The target is an HNH domain-containing protein from a marine sediment metagenome.

Target sequence: MKIKIDPLDKLVAKYIKLRDKWCQRCSGTSGLQTAHFHSRRKRSVRYDEDNLCLLCFGCHSYLDGNPLEKVEFFKQRLGDRFDFLVARANRPAKPDKSAIALYLKERIKEME

Starting antibody Fv, numbered sequentially along each chain: VH: DVQLQESGPGLVKPSQSLSLTCTVTGYSITDILYGNWIRQFPGNKLEWMGYIYSNGNTSYNPSLKSRISITRDTSKNQFFLQLNSVTTEDTATYYCAILSGGEFYWGQGTLVTVSA VL: DIVLTQSPTIMSVSPGEKVTLTCSASSSVSTNIFYWYQQKPGSSPKVWIYSASNLASGVPARFSGSGSGTSYSLTISSMEAEDAASYFCLQRTVTPWTFGGGTKLELK

Modelled complex:
């Protein structure tokens, strides 16, 4: 079964594109995608800004095909926040979609 | 109009530490993705030494781990290389380089000679 | 570590001749972060080709790059005197980032 992209997924992707500007691995500016560390199946972190970054297609494909390198990339990127992200992902929690949407809309408004 | 300039001692004695500064003008180092140190040996072999990432975290070539440290001072728009316990095999031209927005900018390089 | 092997170490070419420089990787690398650098004596290396095939700004159209996986090449369709330099490949697929040993291209 496939996870369907919802409006909040699109909202967070817009925020991440504004926050990150270019590929966070290679600094390239073409073919940019929003990449997840934990899949969308991990509902507690699905819309979590630390769970996402902007990657070009080449870097995204490489890290998805090389799980150990993906872990090291996110550890380096997040530093101390990496362990907190993992802890949030391992706790069953329903995301407060309304609160998240309000937060993301405010962050996007500040950047636009 | 982005410029990088390496500075530091050109002569270092064996067993001492090599310390270099990269001064960046025309670009804020808080906006870079990677700040790099790269060296070129006599005979022209190039070696990536390590980087400092945009959040201040570092990655080092395993051949230099334990001896290398890369740091930055965002208020001075500078990042730094320290290489401990040098030997004559560390004689090289040292470059700083930044990577941001798809662009790679290199300094002019500074020769460091390790000699008794 | 990914080892990049460039052969030959020195290549002598007559003006107007086609030049092909090769770079072999010990394991597969991503083309989007594979580079060629040109370096002349007394100068820092300059990015010449990025993403395996894209010419850096100011690079003459006689240069081209190609390759994927473990095999990459830089081609000069017609050798000019100003093209005499050392050429290095670089991979940034995995750390440590590694350069090839270089090919010194000379004018005959």

All structures and binding effects here are computed, with none measured in an experiment.

## Round 1: Heavy 57, light 32

What happens with heavy N57W and light N32Y together? Heavy N57 hydrogen-bonds to the target's Q76 backbone, while light N32 grazes target C26, C56, G58 and C59.

The pair comes out far behind the starting design in the prediction, so that design remains the parent. The model finds no reliable binding position. Large rings may crowd sites suited to asparagine, but neither change can be blamed individually.

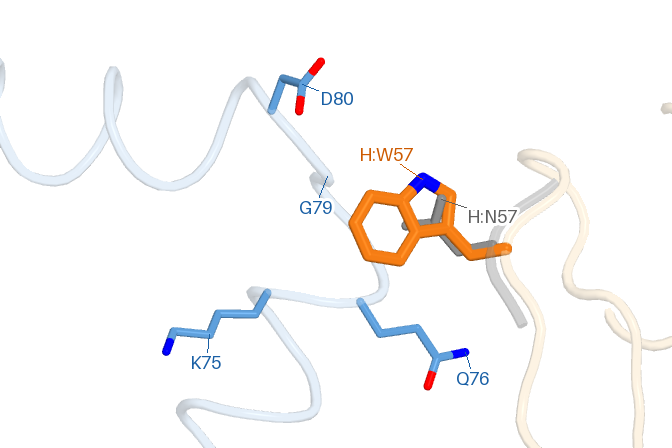
Heavy N57W near target K75, Q76, G79 and D80, with the old side chain gray, the new one orange and target residues blue. Each close-up shows one of several predicted models, with close polar atoms joined by dashes; the text counts only contacts that most of the models share.

## Round 2: Heavy 101

Heavy G101 lies lightly against target W22, S27 and T29. What does G101R do?

The prediction comes out about level, and the parent stays. The arginine hydrogen-bonds to target S27 backbone to backbone, a contact that makes no use of its long, charged side chain.

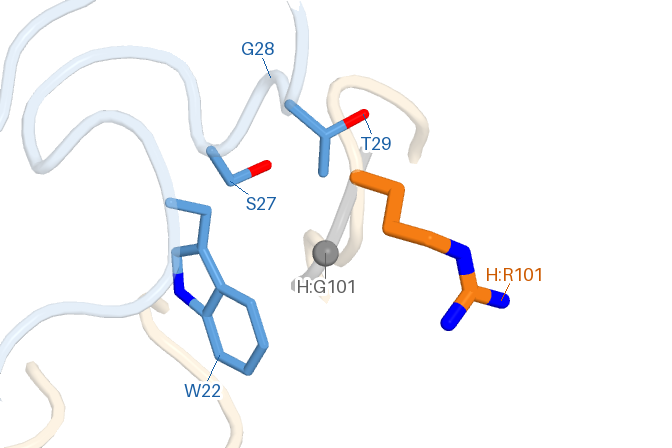
Heavy G101R with target W22, S27, G28 and T29.

## Round 3: Heavy 53 and 57

How do heavy Y53D and N57Y fare? Heavy Y53 hydrogen-bonds to the target's Q24 backbone and to R77, which it also rests against. Heavy N57 bonds to the target's Q76 backbone.

This variant lands far behind in the prediction and is dropped. Heavy Y57 hydrogen-bonds to target R81, but heavy D53 holds no lasting contact. Aspartate might seem a natural partner for arginine, yet it probably lacks tyrosine's reach and flat surface. Either change could contribute to the loss.

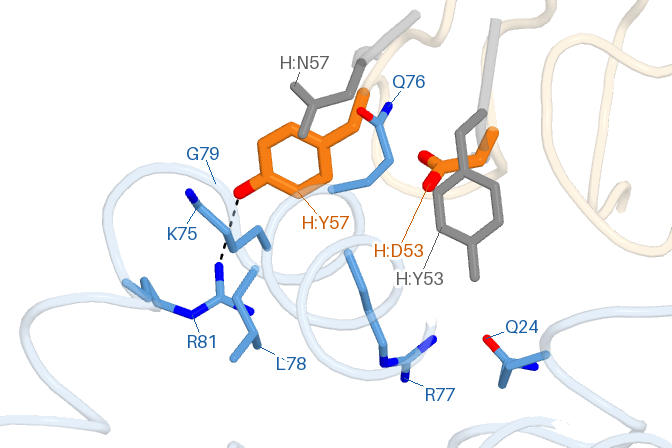
Heavy N57Y and Y53D with target Q24, Q76, R77 and R81.

## Round 4: Heavy 31, 51 and 53

What about heavy D31Y, Y51H and Y53L? Heavy D31 brushes target W22, heavy Y51 hydrogen-bonds to target Q76, and heavy Y53 engages target Q24 and R77.

The trio comes out behind the parent in the prediction. Heavy Y31 still only brushes target W22, heavy H51 loses steady contact, and heavy L53 leans on target Q76. Although heavy G101 gains a backbone bond to target S27, losing both tyrosines' hydrogen bonds may cost more.

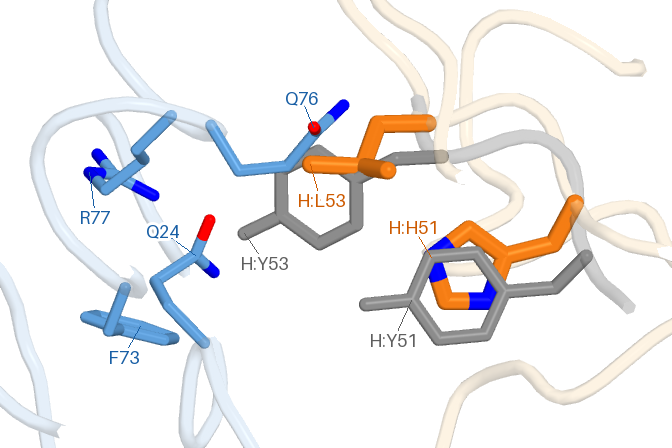
Heavy Y53L and Y51H with target Q24, F73, Q76 and R77.

## Round 5: Heavy 27

Heavy Y27 just reaches target W22. Does removing its hydroxyl through Y27F matter?

Predicted binding is about even, leaving the parent in place. Phenylalanine makes the same faint contact, suggesting that the hydroxyl adds little.

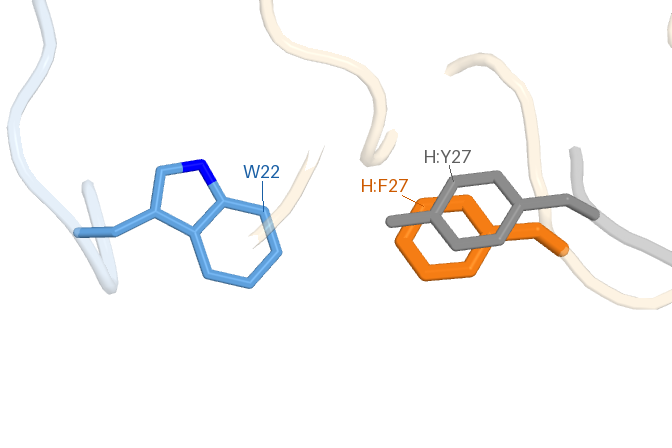
Heavy Y27F beside target W22.

## Round 6: Heavy 99

Heavy L99 sits against target S27. What follows from L99I, which moves a branch closer to the backbone?

Isoleucine comes out ahead in the prediction and joins the parent. It only skims target C26 and S27, so contacts do not explain the gain. Its branching may help shape the heavy chain's third binding loop.

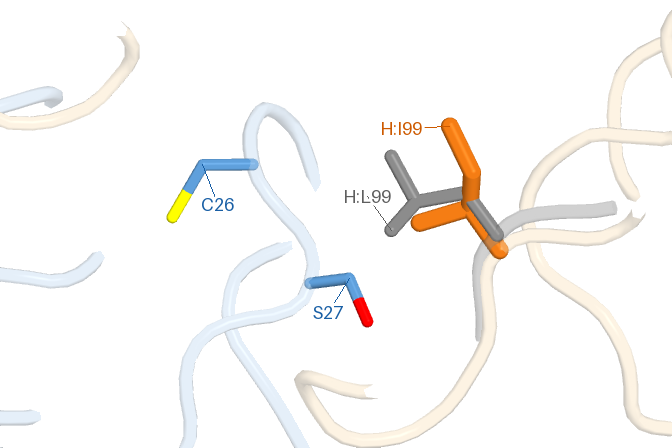
Heavy L99I with target C26 and S27.

## Round 7: Light 32

In this parent, light N32 rests on target G58. How does the shorter serine of N32S compare?

The prediction puts it behind, and asparagine stays. Serine hydrogen-bonds to target R25 but gives up the packing on G58. Glycine leaves the target's backbone exposed, and asparagine may have the length to lie against it.

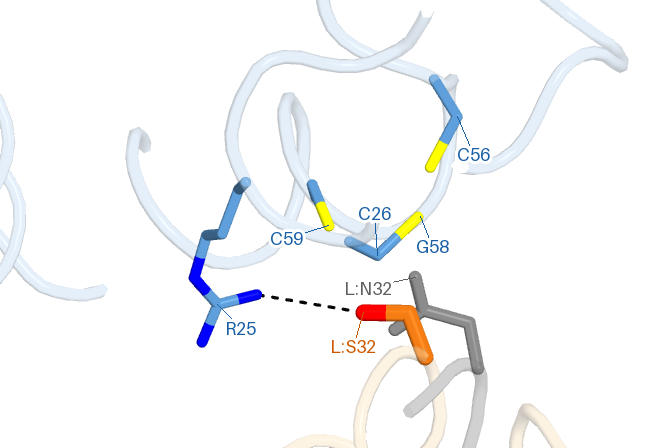
Light N32S with target R25, C26, G58 and C59.

## Round 8: Light 30

Light S30 has a glancing contact with target Y62. What does the negative charge of S30D bring?

The variant is about tied with the parent in the prediction and is not kept. Aspartate forms a salt bridge with target R25 and presses on Y62, while light N32 and I33 gain contacts. However, heavy Y34 lets go of target R25 and heavy N55 loses its bond to the target's Q76 backbone. These gains and losses may cancel.

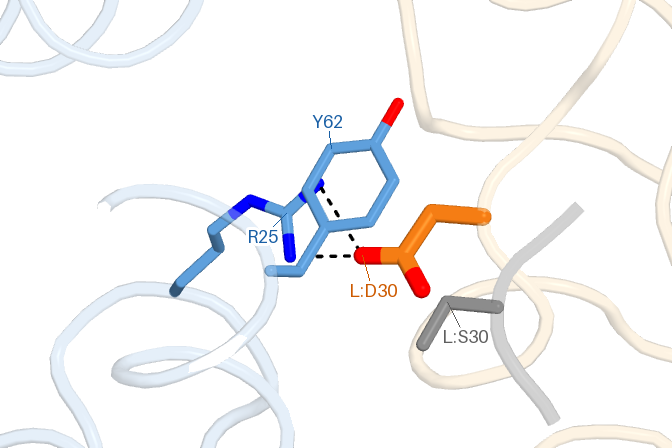
Light S30D with target R25 and Y62.

## Round 9: Heavy 51 and 102, light 92

Where do heavy Y51N, heavy G102H and light R92E lead? Heavy Y51 now grazes target Q76, heavy G102 hydrogen-bonds through its backbone to target S27, and light R92 bonds to the target's C26 backbone.

They fall far behind in the prediction, with no dependable arrangement of the complex. Histidine may obstruct the close approach that glycine allows, though the charge reversal or the lost tyrosine could also be responsible.

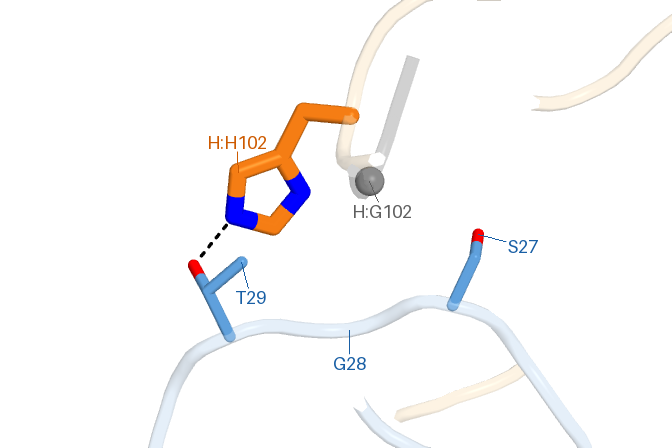
Heavy G102H with target S27, G28 and T29.

## Round 10: Heavy 54 and 99, light 32

What if heavy S54Y accompanies heavy I99L and light N32S? Heavy S54 has no stable target contact, heavy I99 skims target C26 and S27, and light N32 rests on target G58.

The parent stays, as this set comes out far behind in the prediction. Heavy Y54 hydrogen-bonds to target D20 and R77 and packs against the latter, and heavy L99 again meets target S27. Light S32 makes only faint contacts, and light V94 leaves target E69. Heavy L99 and light S32 were each less favored individually, so the tyrosine need not be the cause.

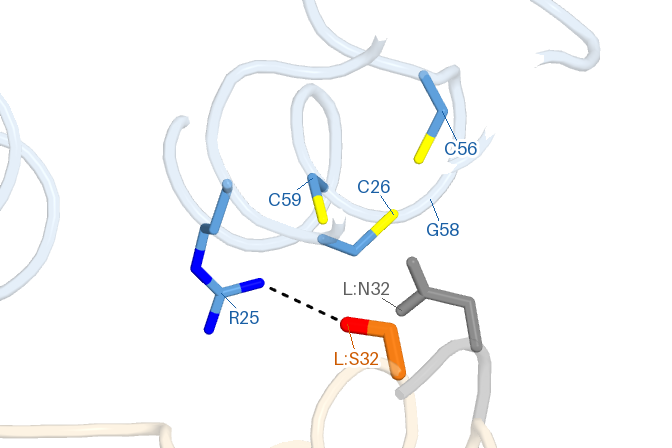
Light N32S with target R25, C26, C56, G58 and C59.

## Round 11: Heavy 34 and 101

Heavy Y34 lies against target R25 and bonds to its backbone, while heavy G101 brushes target W22, S27 and T29. How do heavy Y34R and G101L perform?

In the prediction they trail far behind the parent. Heavy L101 packs against target W22, and heavy R34 keeps the backbone bond but loses the packing. Heavy Y53 and G102 also lose bonds, to target Q24 and S27 respectively. Placing a positive charge beside target R25 may be costly, although leucine's share is unknown.

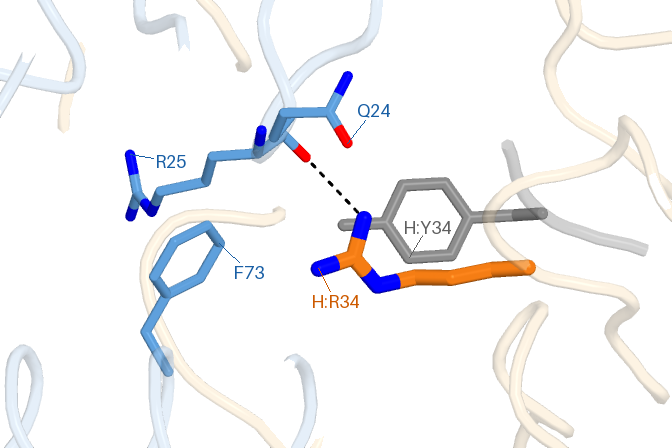
Heavy Y34R with target Q24, R25 and F73.

## Round 12: Heavy 33, light 32 and 92

What comes of heavy L33Y, light N32L and light R92W? Heavy L33 nestles against target Q24 and S27, light N32 rests on target G58, and light R92 bonds to the target's C26 backbone.

This combination finishes far behind in the prediction and is discarded. No trustworthy binding geometry emerges. Added bulk and lost polar groups around the target's Q24 to S27 loop are plausible causes.

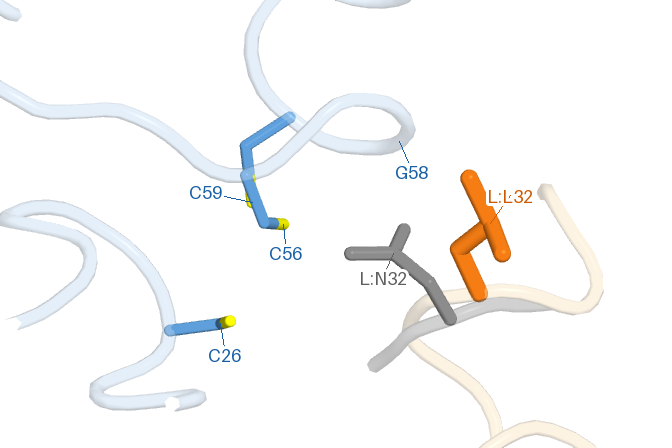
Light N32L, laid onto the parent's pose, with target C26, C56, G58 and C59.

## Round 13: Heavy 101, light 30 and 33

How do heavy G101R, light S30D and light I33V work together? Heavy G101 grazes target W22, S27 and T29, light S30 grazes target Y62, and light I33 packs against target C26.

They come out ahead in the prediction, and all three enter the parent. Heavy R101 lies against target W22, light D30 pairs with target R25 and meets Y62, and light V33 contacts both target R25 and C26. Light N32 gains a bond to the target's G58 backbone, while heavy Y34, heavy N55 and light R92 each give up a contact.

The first two changes were neutral separately. The smaller valine may let them settle into place, but it is never tested alone.

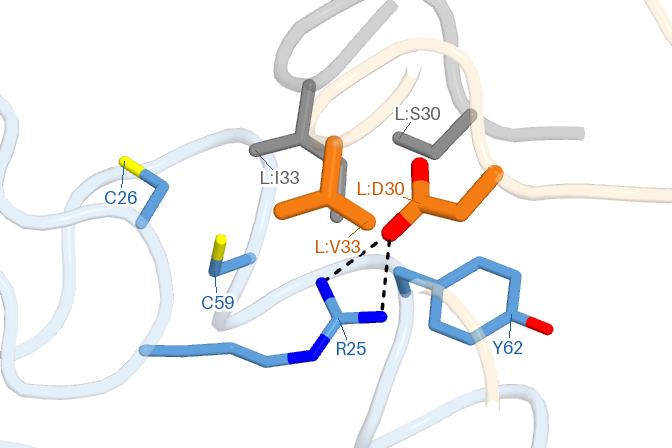
Light I33V and S30D with target R25, C26, C59 and Y62.

## Round 14: Heavy 54

Heavy S54 now sits at the fringe of target Q24. What is the effect of S54D?

The prediction shows little difference, so serine stays. Aspartate remains just as peripheral, apparently finding no partner for its charge.

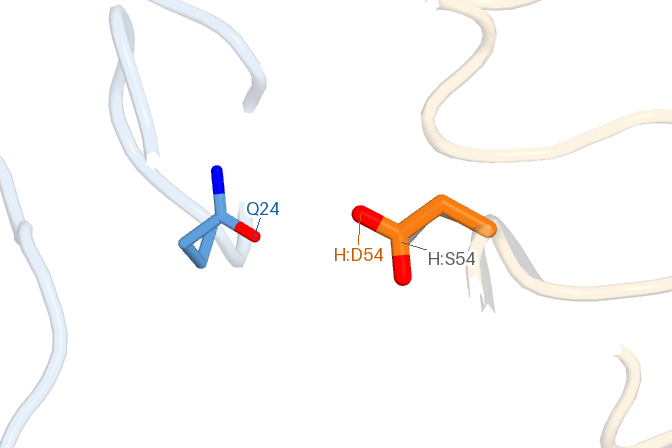
Heavy S54D beside target Q24.

## Round 15: Light 30 and 92

Light D30 forms a salt bridge with target R25 and leans on Y62, while light R92 now only brushes target R25 and C26. What do light D30S and R92P do?

The pair comes out behind in the prediction and is set aside. Serine keeps the target Y62 contact but offers R25 only a hydrogen bond, and proline makes no lasting contact. Heavy L33 and Y34 gain packing, while light N32 loses its bond to target G58. The missing charge may matter, as may proline's constraint on the loop.

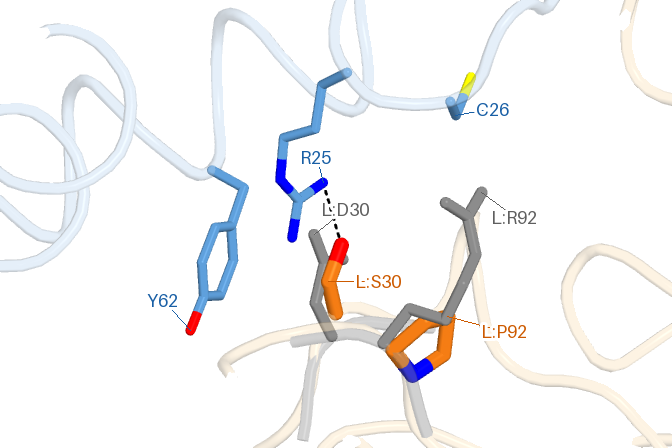
Light D30S and R92P with target R25, C26 and Y62.

## Round 16: Heavy 54 and 59

What happens when heavy S54D is paired with heavy S59V? The serines lightly touch target Q24 and Q76, respectively.

The prediction places this variant ahead, making it the parent. Heavy D54 remains peripheral, but heavy V59 packs against target Q76. Heavy Y53 shifts onto Q76 too, giving up its hydrogen bonds, and heavy N57 releases that residue's backbone. Heavy Y34 bonds to the target's Q24 backbone and regains packing on R25.

Since heavy S54D alone was neutral on the same parent, valine probably drives the gain, perhaps by covering the glutamine's nonpolar stem.

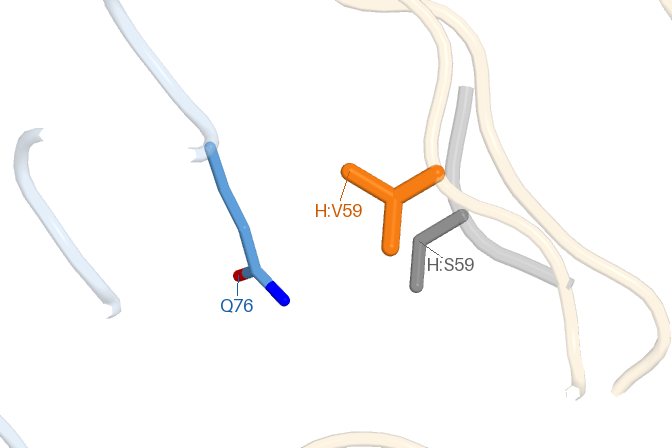
Heavy S59V beside target Q76.

## Round 17: Heavy 57

Heavy N57 now hydrogen-bonds to the backbone of target R77 and L78. How does N57H compare?

Histidine comes out behind in the prediction, so asparagine stays. The ring packs against target Q76 without making those backbone bonds. Heavy Y53 recovers its hydrogen bonds but leaves target Q76, and heavy Y34 loses its bond to target Q24. A compact amide seems better suited to this helix end, consistent with the earlier variants carrying rings here.

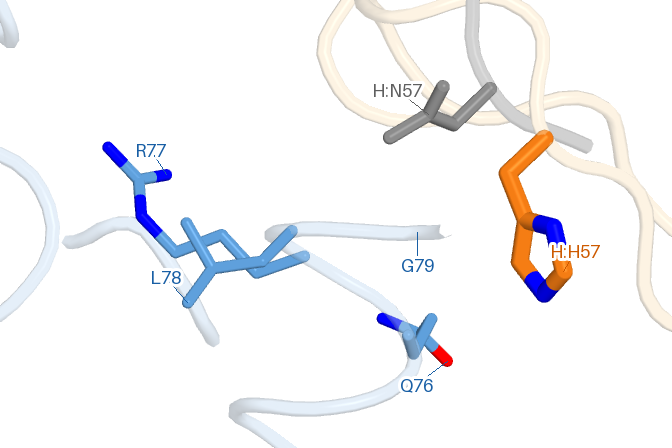
Heavy N57H with target Q76, R77, L78 and G79.

## What the target asks of a binder

The best design comes from round 16 and is far ahead of the start in the prediction, with a confidently modelled interface. It carries heavy S54D, S59V, L99I and G101R, and light S30D and I33V.

Final sequence: VH: DVQLQESGPGLVKPSQSLSLTCTVTGYSITDILYGNWIRQFPGNKLEWMGYIYDNGNTVYNPSLKSRISITRDTSKNQFFLQLNSVTTEDTATYYCAIISRGEFYWGQGTLVTVSA VL: DIVLTQSPTIMSVSPGEKVTLTCSASSSVDTNVFYWYQQKPGSSPKVWIYSASNLASGVPARFSGSGSGTSYSLTISSMEAEDAASYFCLQRTVTPWTFGGGTKLELK

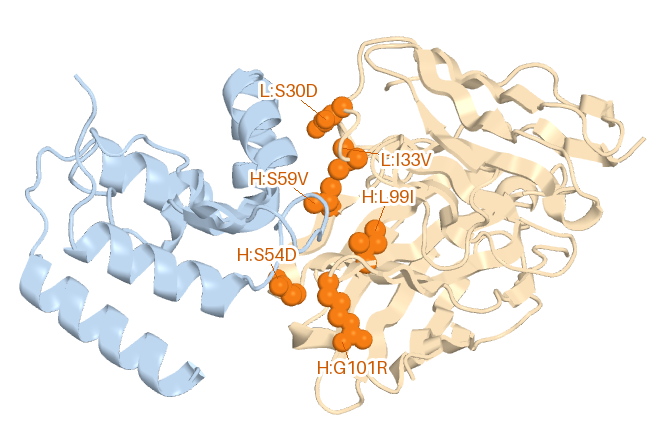
The final complex, with the target pale blue, the binder pale orange and side chains that differ from the start as orange spheres.

The predictions favor a close fit around the target's K21 to S27 loop. Heavy L33, heavy Y34 and light V33 supply packing, while heavy Y34 and the backbone of heavy G102 supply hydrogen bonds. Heavy D31 and light D30 pair with target K21 and R25, and heavy R101 covers target W22. Just beside this loop, isoleucine is preferred to leucine at heavy 99.

At target Q76 to L78, the predictions favor an aromatic ring at heavy 53, a small hydrophobic side chain at heavy 59, and asparagines at heavy 55 and 57 to bond with the backbone. Light N32 suits target G58, while light T93, V94 and T95 meet target Y62, E69 and Q76.

The clearest changes to avoid are serine at light 32 and histidine at heavy 57. Combined changes also argue, less directly, against replacing heavy Y34 or Y53, enlarging heavy G102, putting bulky groups at heavy 57 or light 32, and substituting light R92. An added salt bridge or hydrogen bond is not enough by itself, since predicted binding also depends on the contacts it displaces.